The target, a DUF1878 family protein from Neobacillus: MDKYEMLAEKINMLEFHQKLLLEVVDHPSKKFTRLIIESGLSESEVNHFYSICDKLSKKLEEQKAEGYVYFHPLFDELSISMPDKLDIGQTIKACLSQNLYKSLFQEFEKVIEPS

The starting design, a 90-residue minibinder: DKEKEKKIKILKKLEKILDNNQILIKILEEKVYEESLKIAEMEKKEENGDEGYKKELEEEKEWYEDLKRLLKIFKEETEELKEVIEELKQ

In silico complex, binder last:
């Protein structure tokens, strides 16, 4: 990838973050949107994260319909597949704050909280 | 020539991002200042014996720190952009 292609990708990410800043500046509850900026995620990385969450949410619904839910493999899949820039605990809390993939992250929150 | 056209196109985009960042920094600075005034007013009420806002005050302090973190990010990106733009113009 040459110098100008690398700059073009940086430009795209910065334009994306400028748009996201306007979304969050008056909305303290948009913690995941703010986390995107703070973690330096590109739009393609965010879309990849959403596709993982979509996949895992479908698996969770299928397991519930069968009467057997096996949370640890789903949690492990998220941990392996999510962008390295994201901390999993911080991400779970941020997504719940913003009501993103609520069923999925409510279950994952139980996995990481001591009881 | 093709390389020069790529450079000019990239420079224009970088300068637009720089201009937009400077506007956003002003917006963030205003929000940080407004939040600091809100916190000071709430702290004054607590000093006068009203303990009913303790949780709300902590939430506002957290938001204030969040805003300052975003401001720092955009200021640092702006300084990096200035350096990149200067290098490309040389």
């Amino acid at each position: 990838m040459d110098k100008y292609e690398m700059l073009a990708e940086k430009i795209n990410m910065l334009e994306f973050h400028q748009k996201l800043l306007l979304e969050v500046v008056d909305h303290p509850s948009k913690k995941f949107t703010r986390l995107i900026i703070e973690s330096g995620l590109s739009e393609s990385e965010v879309n990849h994260f959403y596709s993982i969450c979509d996949k895992l949410s479908k698996k969770l619904e299928e397991q519930k319909a069968e009467g057997y839910v096996y949370f640890h493999p789903l949690f492990d899949e998220l941990s392996i597949s999510m962008p390295d820039k994201l901390d999993i605990g911080q991400t779970i809390k941020a997504c719940l704050s913003q009501n993103l993939y609520k069923s999925l992250f409510q279950e994952f929150e139980k996995v990481i909280e001591p009881s | 020539d093709k390389e020069k056209e790529k450079k000019i196109k990239i420079l224009k985009k970088l300068e637009k991002i720089l201009d937009n960042n400077q506007i956003l920094i002003k917006i963030l600075e205003e929000k940080v200042y407004e939040e600091s005034l809100k916190i000071a007013e709430m702290e004054k009420k607590e000093e006068n014996g009203d303990e009913g806002y303790k949780k709300e005050l902590e939430e506002e302090k957290e938001w204030y720190e969040d805003l300052k973190r975003l401001l720092k990010i955009f200021k640092e990106e702006t300084e990096e952009l200035k350096e990149v733009i200067e290098e490309l113009k040389q």

The site was mostly helical. Binder helix 1 followed a largely nonpolar stripe from target Tyr4 past Ile11 and Leu14 to Leu21 and Val25, with polar Glu15 and Gln18 along the way. Binder helix 2 lay alongside and also reached target Pro28, Arg34, Ile37 and Glu38. Nothing here was measured; every structure and outcome is a computed prediction.

Round 1 tried Glu3→Ala and Leu88→Ala, and predicted affinity was about the same. Binder Glu3 had rested against target Tyr4, and Leu88 had grazed target Lys3, Tyr4 and Leu7. Neither alanine kept a steady contact, suggesting that these peripheral contacts mattered little. The starting design remained the running best.

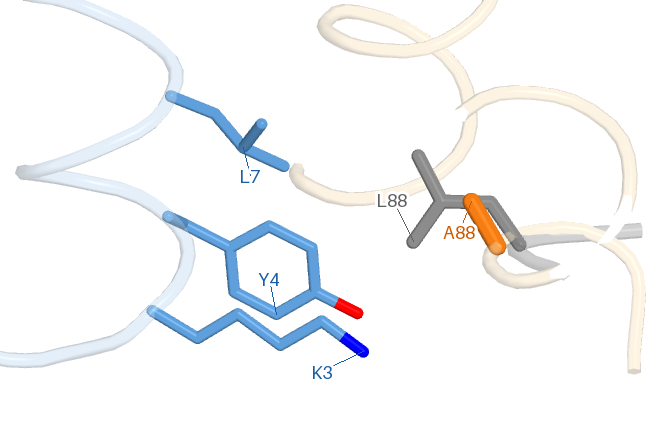
Leu88→Ala beside target Lys3, Tyr4 and Leu7, with the old side chain gray, the new one orange and target residues blue. In every panel, a dashed line is a polar contact in that particular model; some don't hold up in repeat predictions, and the text doesn't count them.

In round 2, Asn21→His and Leu28→Trp gave far lower predicted affinity. Binder His21 kept the hydrogen bond to target Gln18 and added target Leu14, while Trp28 spread from target Leu21 onto Val24 and Val25. Binder Phe74, however, lost target Ile37. The larger side chains may have disturbed how the helices sat together.

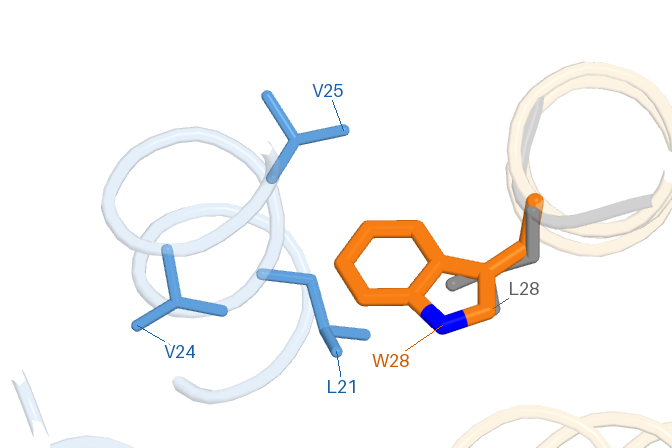
Leu28→Trp with target Leu21, Val24 and Val25.

Round 3 combined Lys6→Glu, Lys13→Arg and Ile17→Val, and predicted affinity was higher. Binder Lys13 had simply leaned on target Ile11; arginine did so too, while hydrogen bonding to target Asn12 and forming a salt bridge with Glu15. Its broad guanidinium group can serve several polar partners, a plausible source of the gain, although no substitution was tested alone. The smaller Val17 gave up target Ile11, and Glu6 lost lysine's salt bridge to target Asp2. All three were carried forward in the new running best.

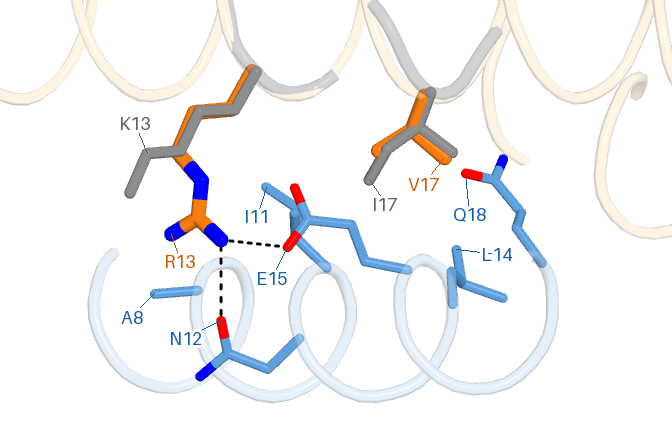
Ile17→Val and Lys13→Arg with target Ile11, Asn12, Leu14, Glu15 and Gln18.

With Val17→Ile, Leu70→Arg and Phe74→Tyr in round 4, the design was far less likely to bind, by the model. It could not be placed reliably, so its contacts were unknown. Binder Leu70 had lain against target Arg34 and Ile37, and Phe74 against target His17, Gln18, Leu21 and Ile37. Since the starting design accommodated Ile17, the likelier problems were a positive charge beside target Arg34 or a hydroxyl among nonpolar side chains.

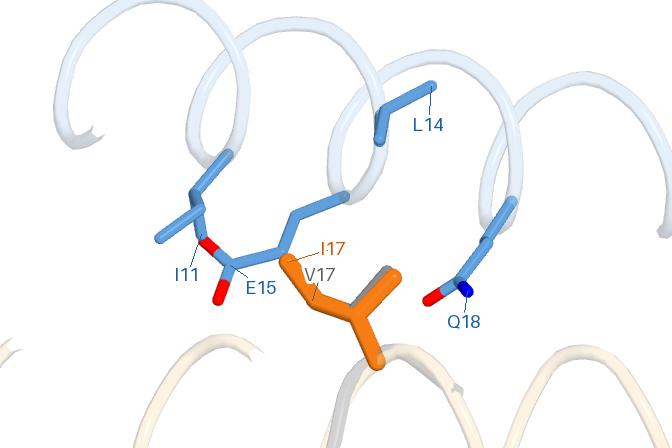
Val17→Ile, laid onto the earlier design's pose, with target Ile11, Leu14, Glu15 and Gln18.

Round 5 brought Asn20→Val, Trp63→Phe and Glu77→Asn, and predicted affinity fell. Binder Val20 settled against target Gln18, and Asn77 still met target Leu14. Binder Trp63 had spanned target Val25, Pro28 and Arg34, whereas the smaller phenylalanine reached only Pro28. That reduced coverage, along with binder Phe74 leaving target Ile37, may have outweighed new salt bridges from binder Glu62 and Asp66 to target Lys31.

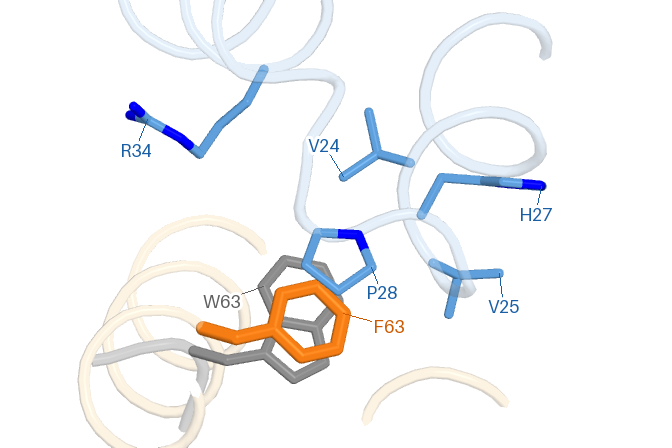
Trp63→Phe with target Val25, Pro28 and Arg34.

Round 6 paired Glu3→Asp with Trp63→Phe, and predicted affinity was lower. Binder Asp3 only brushed target Tyr4, and the changes around Phe63 recurred. Because position 3 had tolerated alanine, losing the broad indole ring was the likely common cause in this round and the previous one.

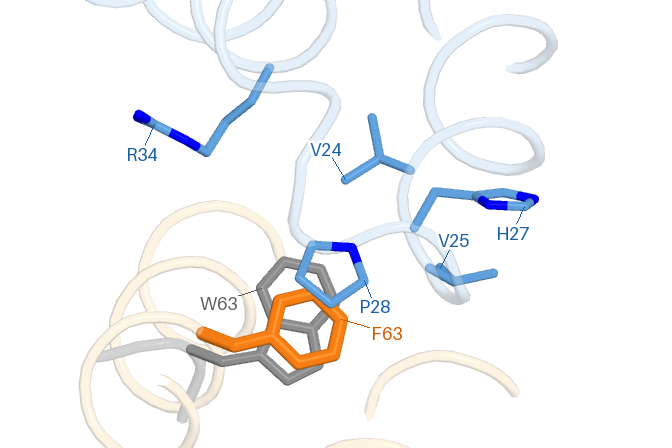
Trp63→Phe near target Val24, Val25, His27, Pro28 and Arg34.

Glu6→Val, Ile10→Met and Asp66→Leu, in round 7, left predicted affinity far lower. Binder position 6 lost target Tyr4, and Met10 missed target Ala8, which isoleucine had covered. Binder Leu66 still touched target Arg34 but could not replace aspartate's salt bridge. Either the missing charge pair or a poorer fit along helix 1 could have been responsible.

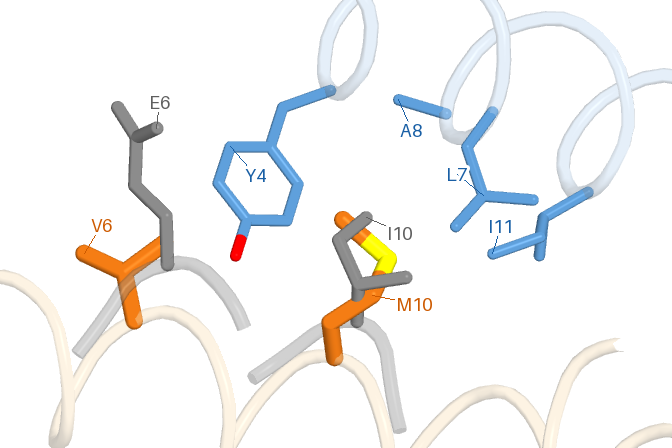
Ile10→Met and Glu6→Val with target Tyr4, Leu7, Ala8 and Ile11.

Round 8 tested Leu14→Met, Val17→Ile and Trp63→Asp, making the design much less likely to bind, by the model. Binder Met14 and Ile17 both touched target Ile11. Binder Asp63 formed a salt bridge with target Arg34 but lost Val25, and binder Asp66 came near the like charge of target Glu38. A small charged group was probably a poor replacement for tryptophan's surface, though the other substitutions may have contributed.

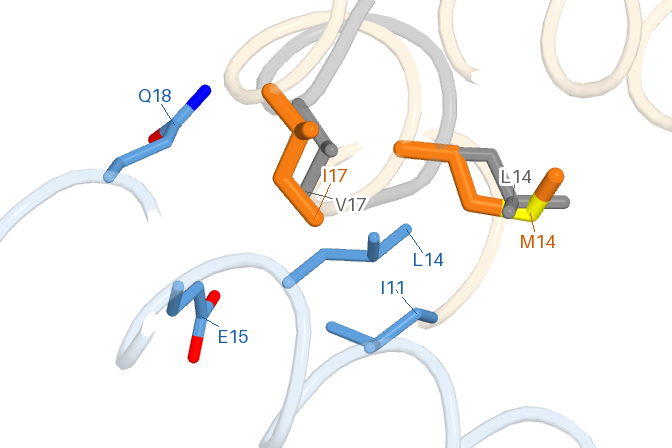
Val17→Ile and Leu14→Met with target Ile11, Leu14, Glu15 and Gln18.

In round 9, Glu62→Gln and Leu67→Trp raised predicted affinity. Binder Leu67 had hardly reached target Val25, but tryptophan covered target Val24, Val25 and Pro28, a nonpolar patch suited to a large ring. Binder Ile27 also gained target Val25, while binder Trp63 withdrew from target Val25 and Arg34, and binder Lys31 lost its salt bridge to target Asp26. As Gln62 made no steady contact, Trp67 seemed the likelier contributor. Both substitutions joined the running best.

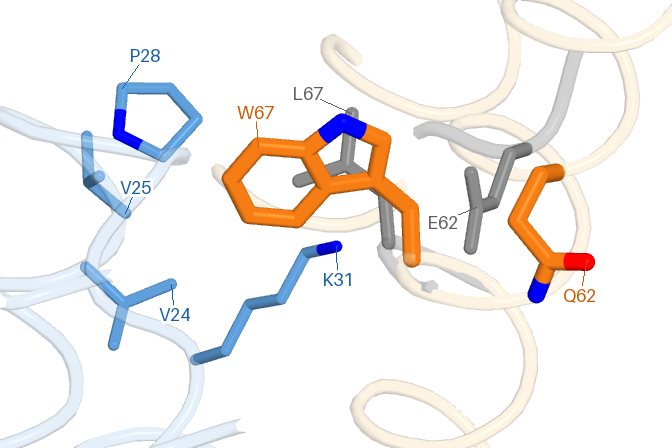
Leu67→Trp and Glu62→Gln with target Val24, Val25, Pro28 and Lys31.

Round 10 tried Ile27→Leu and Trp63→Phe, with little change in predicted affinity. Binder position 27 kept target Val25, and position 63 kept target Pro28. Phenylalanine had accompanied losses earlier, but with binder Trp67 covering the patch, a smaller ring at 63 apparently sufficed. The cost of a substitution can depend on its neighbors.

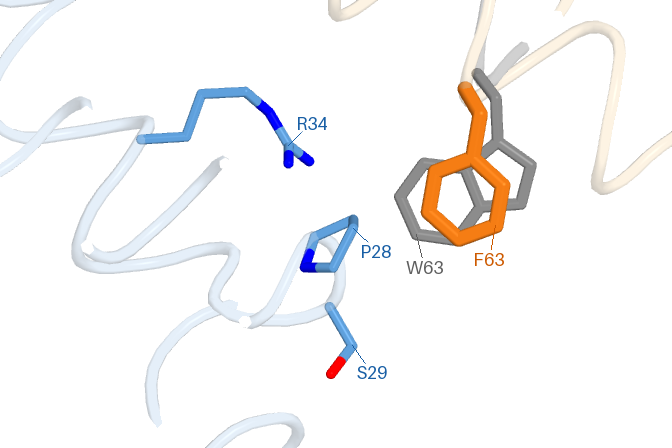
Trp63→Phe with target Pro28, Ser29 and Arg34.

After Glu3→Asp and Ile73→Val in round 11, predicted affinity stayed about level. Both side chains were shorter: binder Asp3 drew back from target Tyr4, and Val73 only skimmed target Ile37 and Glu38, where isoleucine had rested on Glu38. Neither weakened contact appeared essential.

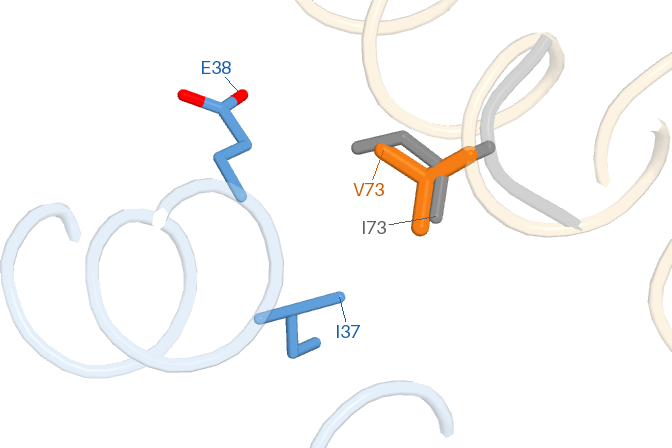
Ile73→Val with target Ile37 and Glu38.

Round 12 combined Asn20→Val and Trp63→Phe, and the design was about as likely to bind, by the model. Binder Val20 made fuller contact with target Gln18, and Phe63 retained target Pro28. This supported the reading that Trp67 had taken over part of the role of Trp63.

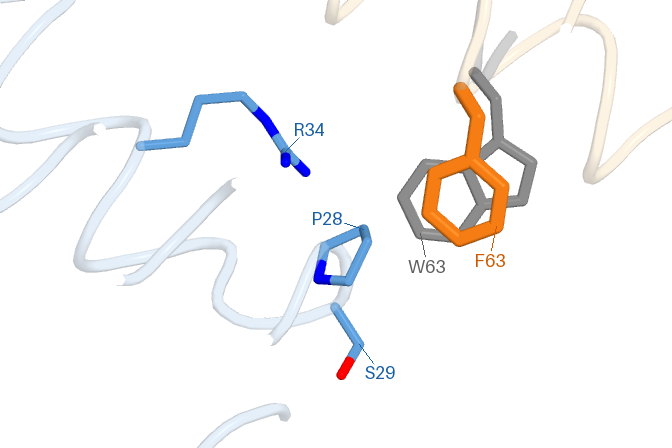
Trp63→Phe beside target Pro28, Ser29 and Arg34.

Lys7→Arg and Arg69→Asn, in round 13, left predicted affinity essentially unchanged. Binder position 7 stayed on target Tyr4, which gained a hydrogen bond from binder Glu3. Binder Arg69 had formed a salt bridge with target Glu38 while sitting near positive Arg34; asparagine simply hydrogen bonded to Glu38. Giving up an attraction and a repulsion together may have evened out.

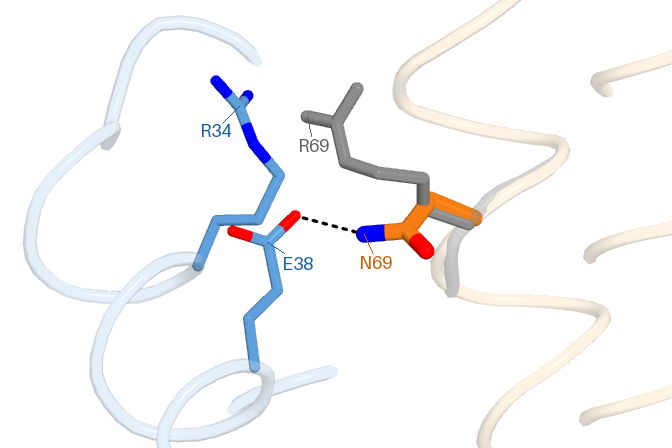
Arg69→Asn with target Arg34 and Glu38.

Round 14 introduced Ser36→Ala, Lys54→Gln and Arg69→Asn, and predicted affinity held steady. Binder positions 36 and 54 had no stable target contact before or after. Asn69 again hydrogen bonded to target Glu38, consistent with an even trade.

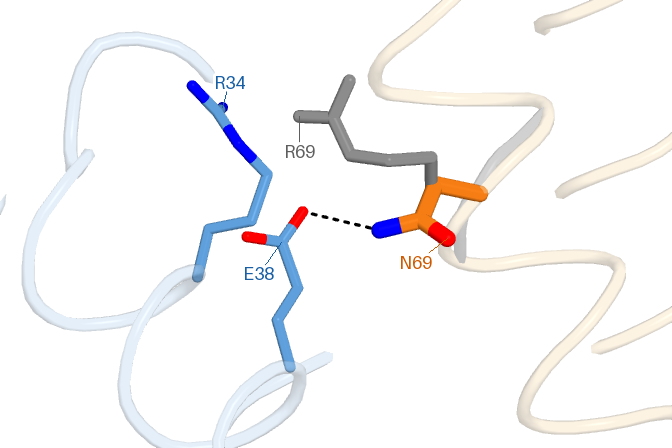
Arg69→Asn beside target Arg34 and Glu38.

In round 15, Trp63→Phe, Trp67→Leu and Arg69→Thr sent predicted affinity far lower. Binder Leu67 lost target Val24 and Pro28 and scarcely reached Val25, which binder Ile27 also left. Phe63 touched only target Pro28, and Thr69 met target Glu38 without a salt bridge. With neither tryptophan present, the nonpolar patch was probably too thinly covered, although threonine's share was not isolated.

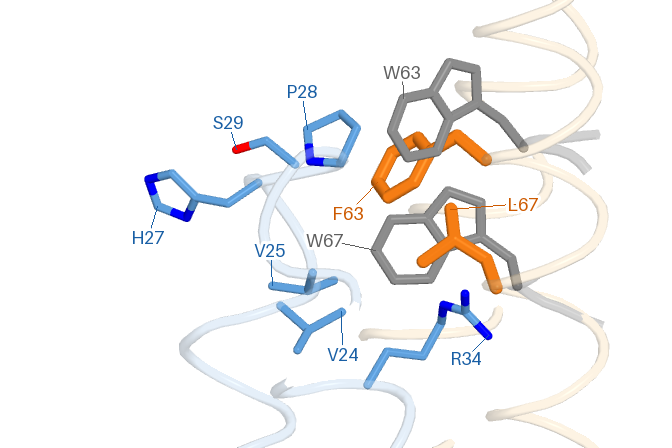
Trp63→Phe and Trp67→Leu with target Val24, Val25, Pro28 and Arg34.

Round 16 tried Glu3→Ile and Leu70→Phe, and the design was far less likely to bind, by the model. Binder Ile3 only grazed target Tyr4, while Phe70 added target Leu21 and Glu38 to leucine's contacts with Arg34 and Ile37. These contacts did not explain the drop. Since position 3 had tolerated other changes, the ring at 70 may have been too bulky.

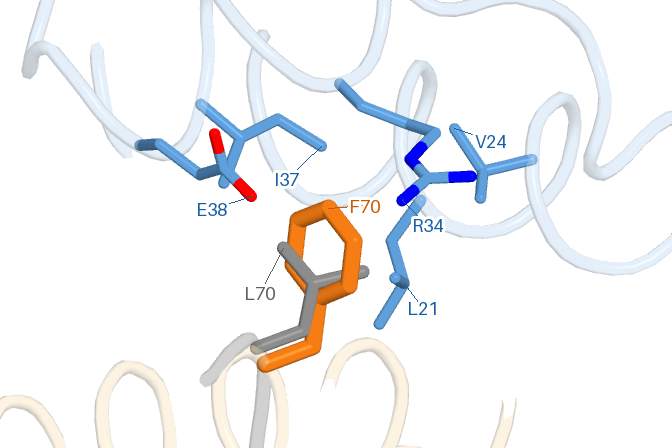
Leu70→Phe with target Leu21, Arg34, Ile37 and Glu38.

With Leu70→Asn, Phe74→Tyr and Leu81→Phe in round 17, predicted affinity was far lower. No dependable bound arrangement emerged. Binder Leu70 and Phe74 had shared target Ile37, and Leu81 had touched target Leu14. As in round 4, polar groups at 70 and 74 may have spoiled nonpolar packing, though extra bulk at 81 could also have mattered.

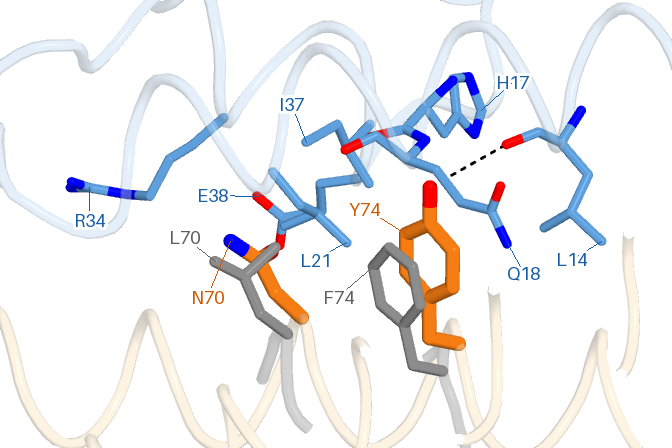
Phe74→Tyr and Leu70→Asn with target Gln18, Leu21, Arg34 and Ile37.

Round 18 paired Lys7→Arg with Asn20→Val, and predicted affinity was about the same. Binder Arg7 lay against target Tyr4 as lysine had, and binder Glu3 gained a hydrogen bond to that tyrosine. Val20 sat more fully on target Gln18, without evident benefit.

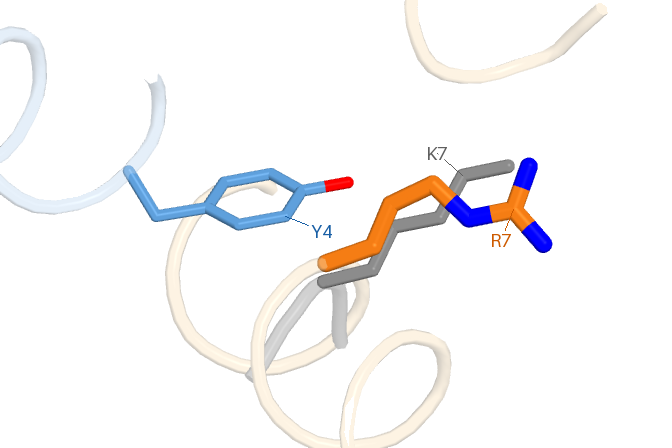
Lys7→Arg with target Tyr4.

The best design overall came from round 9, carrying Lys6→Glu, Lys13→Arg, Ile17→Val, Glu62→Gln and Leu67→Trp. Its predicted affinity was far higher than the starting design's, and its interface was modelled with confidence.

Its sequence: DKEKEEKIKILKRLEKVLDNNQILIKILEEKVYEESLKIAEMEKKEENGDEGYKKELEEEKQWYEDWKRLLKIFKEETEELKEVIEELKQ

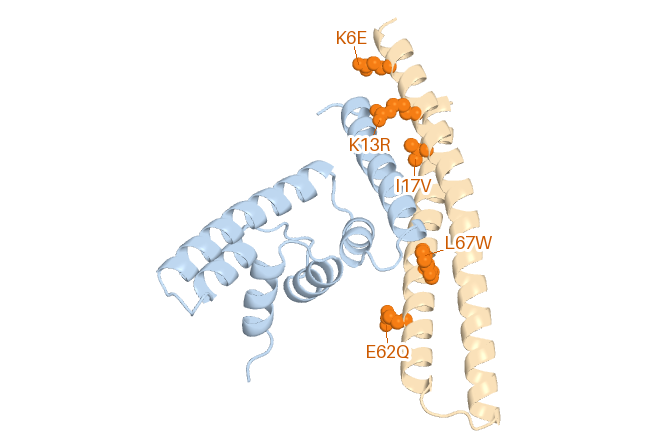
The whole final complex, with the target pale blue, the binder pale orange and side chains that differ from the start as orange spheres.

On binder helix 1, the predictions favored a design with nonpolar Ile10, Leu14, Val17, Leu24 and Leu28 along the target's stripe, Arg13 facing target Asn12 and Glu15, and Asn21 hydrogen bonding to target Gln18. On helix 2, they favored tryptophan at 67 over target Val24, Val25 and Pro28, an aromatic neighbor at 63, an acid at 66 for target Arg34, and nonpolar Leu70 and Phe74 against target Ile37. Binder positions 3, 7, 20, 27, 73 and 88 appeared tolerant of the substitutions tried. Although individual effects were inferred from grouped substitutions, the predictions argued against polar groups at binder positions 70 and 74, extra bulk at 21, 28 or 70, and leaving both 63 and 67 without tryptophan.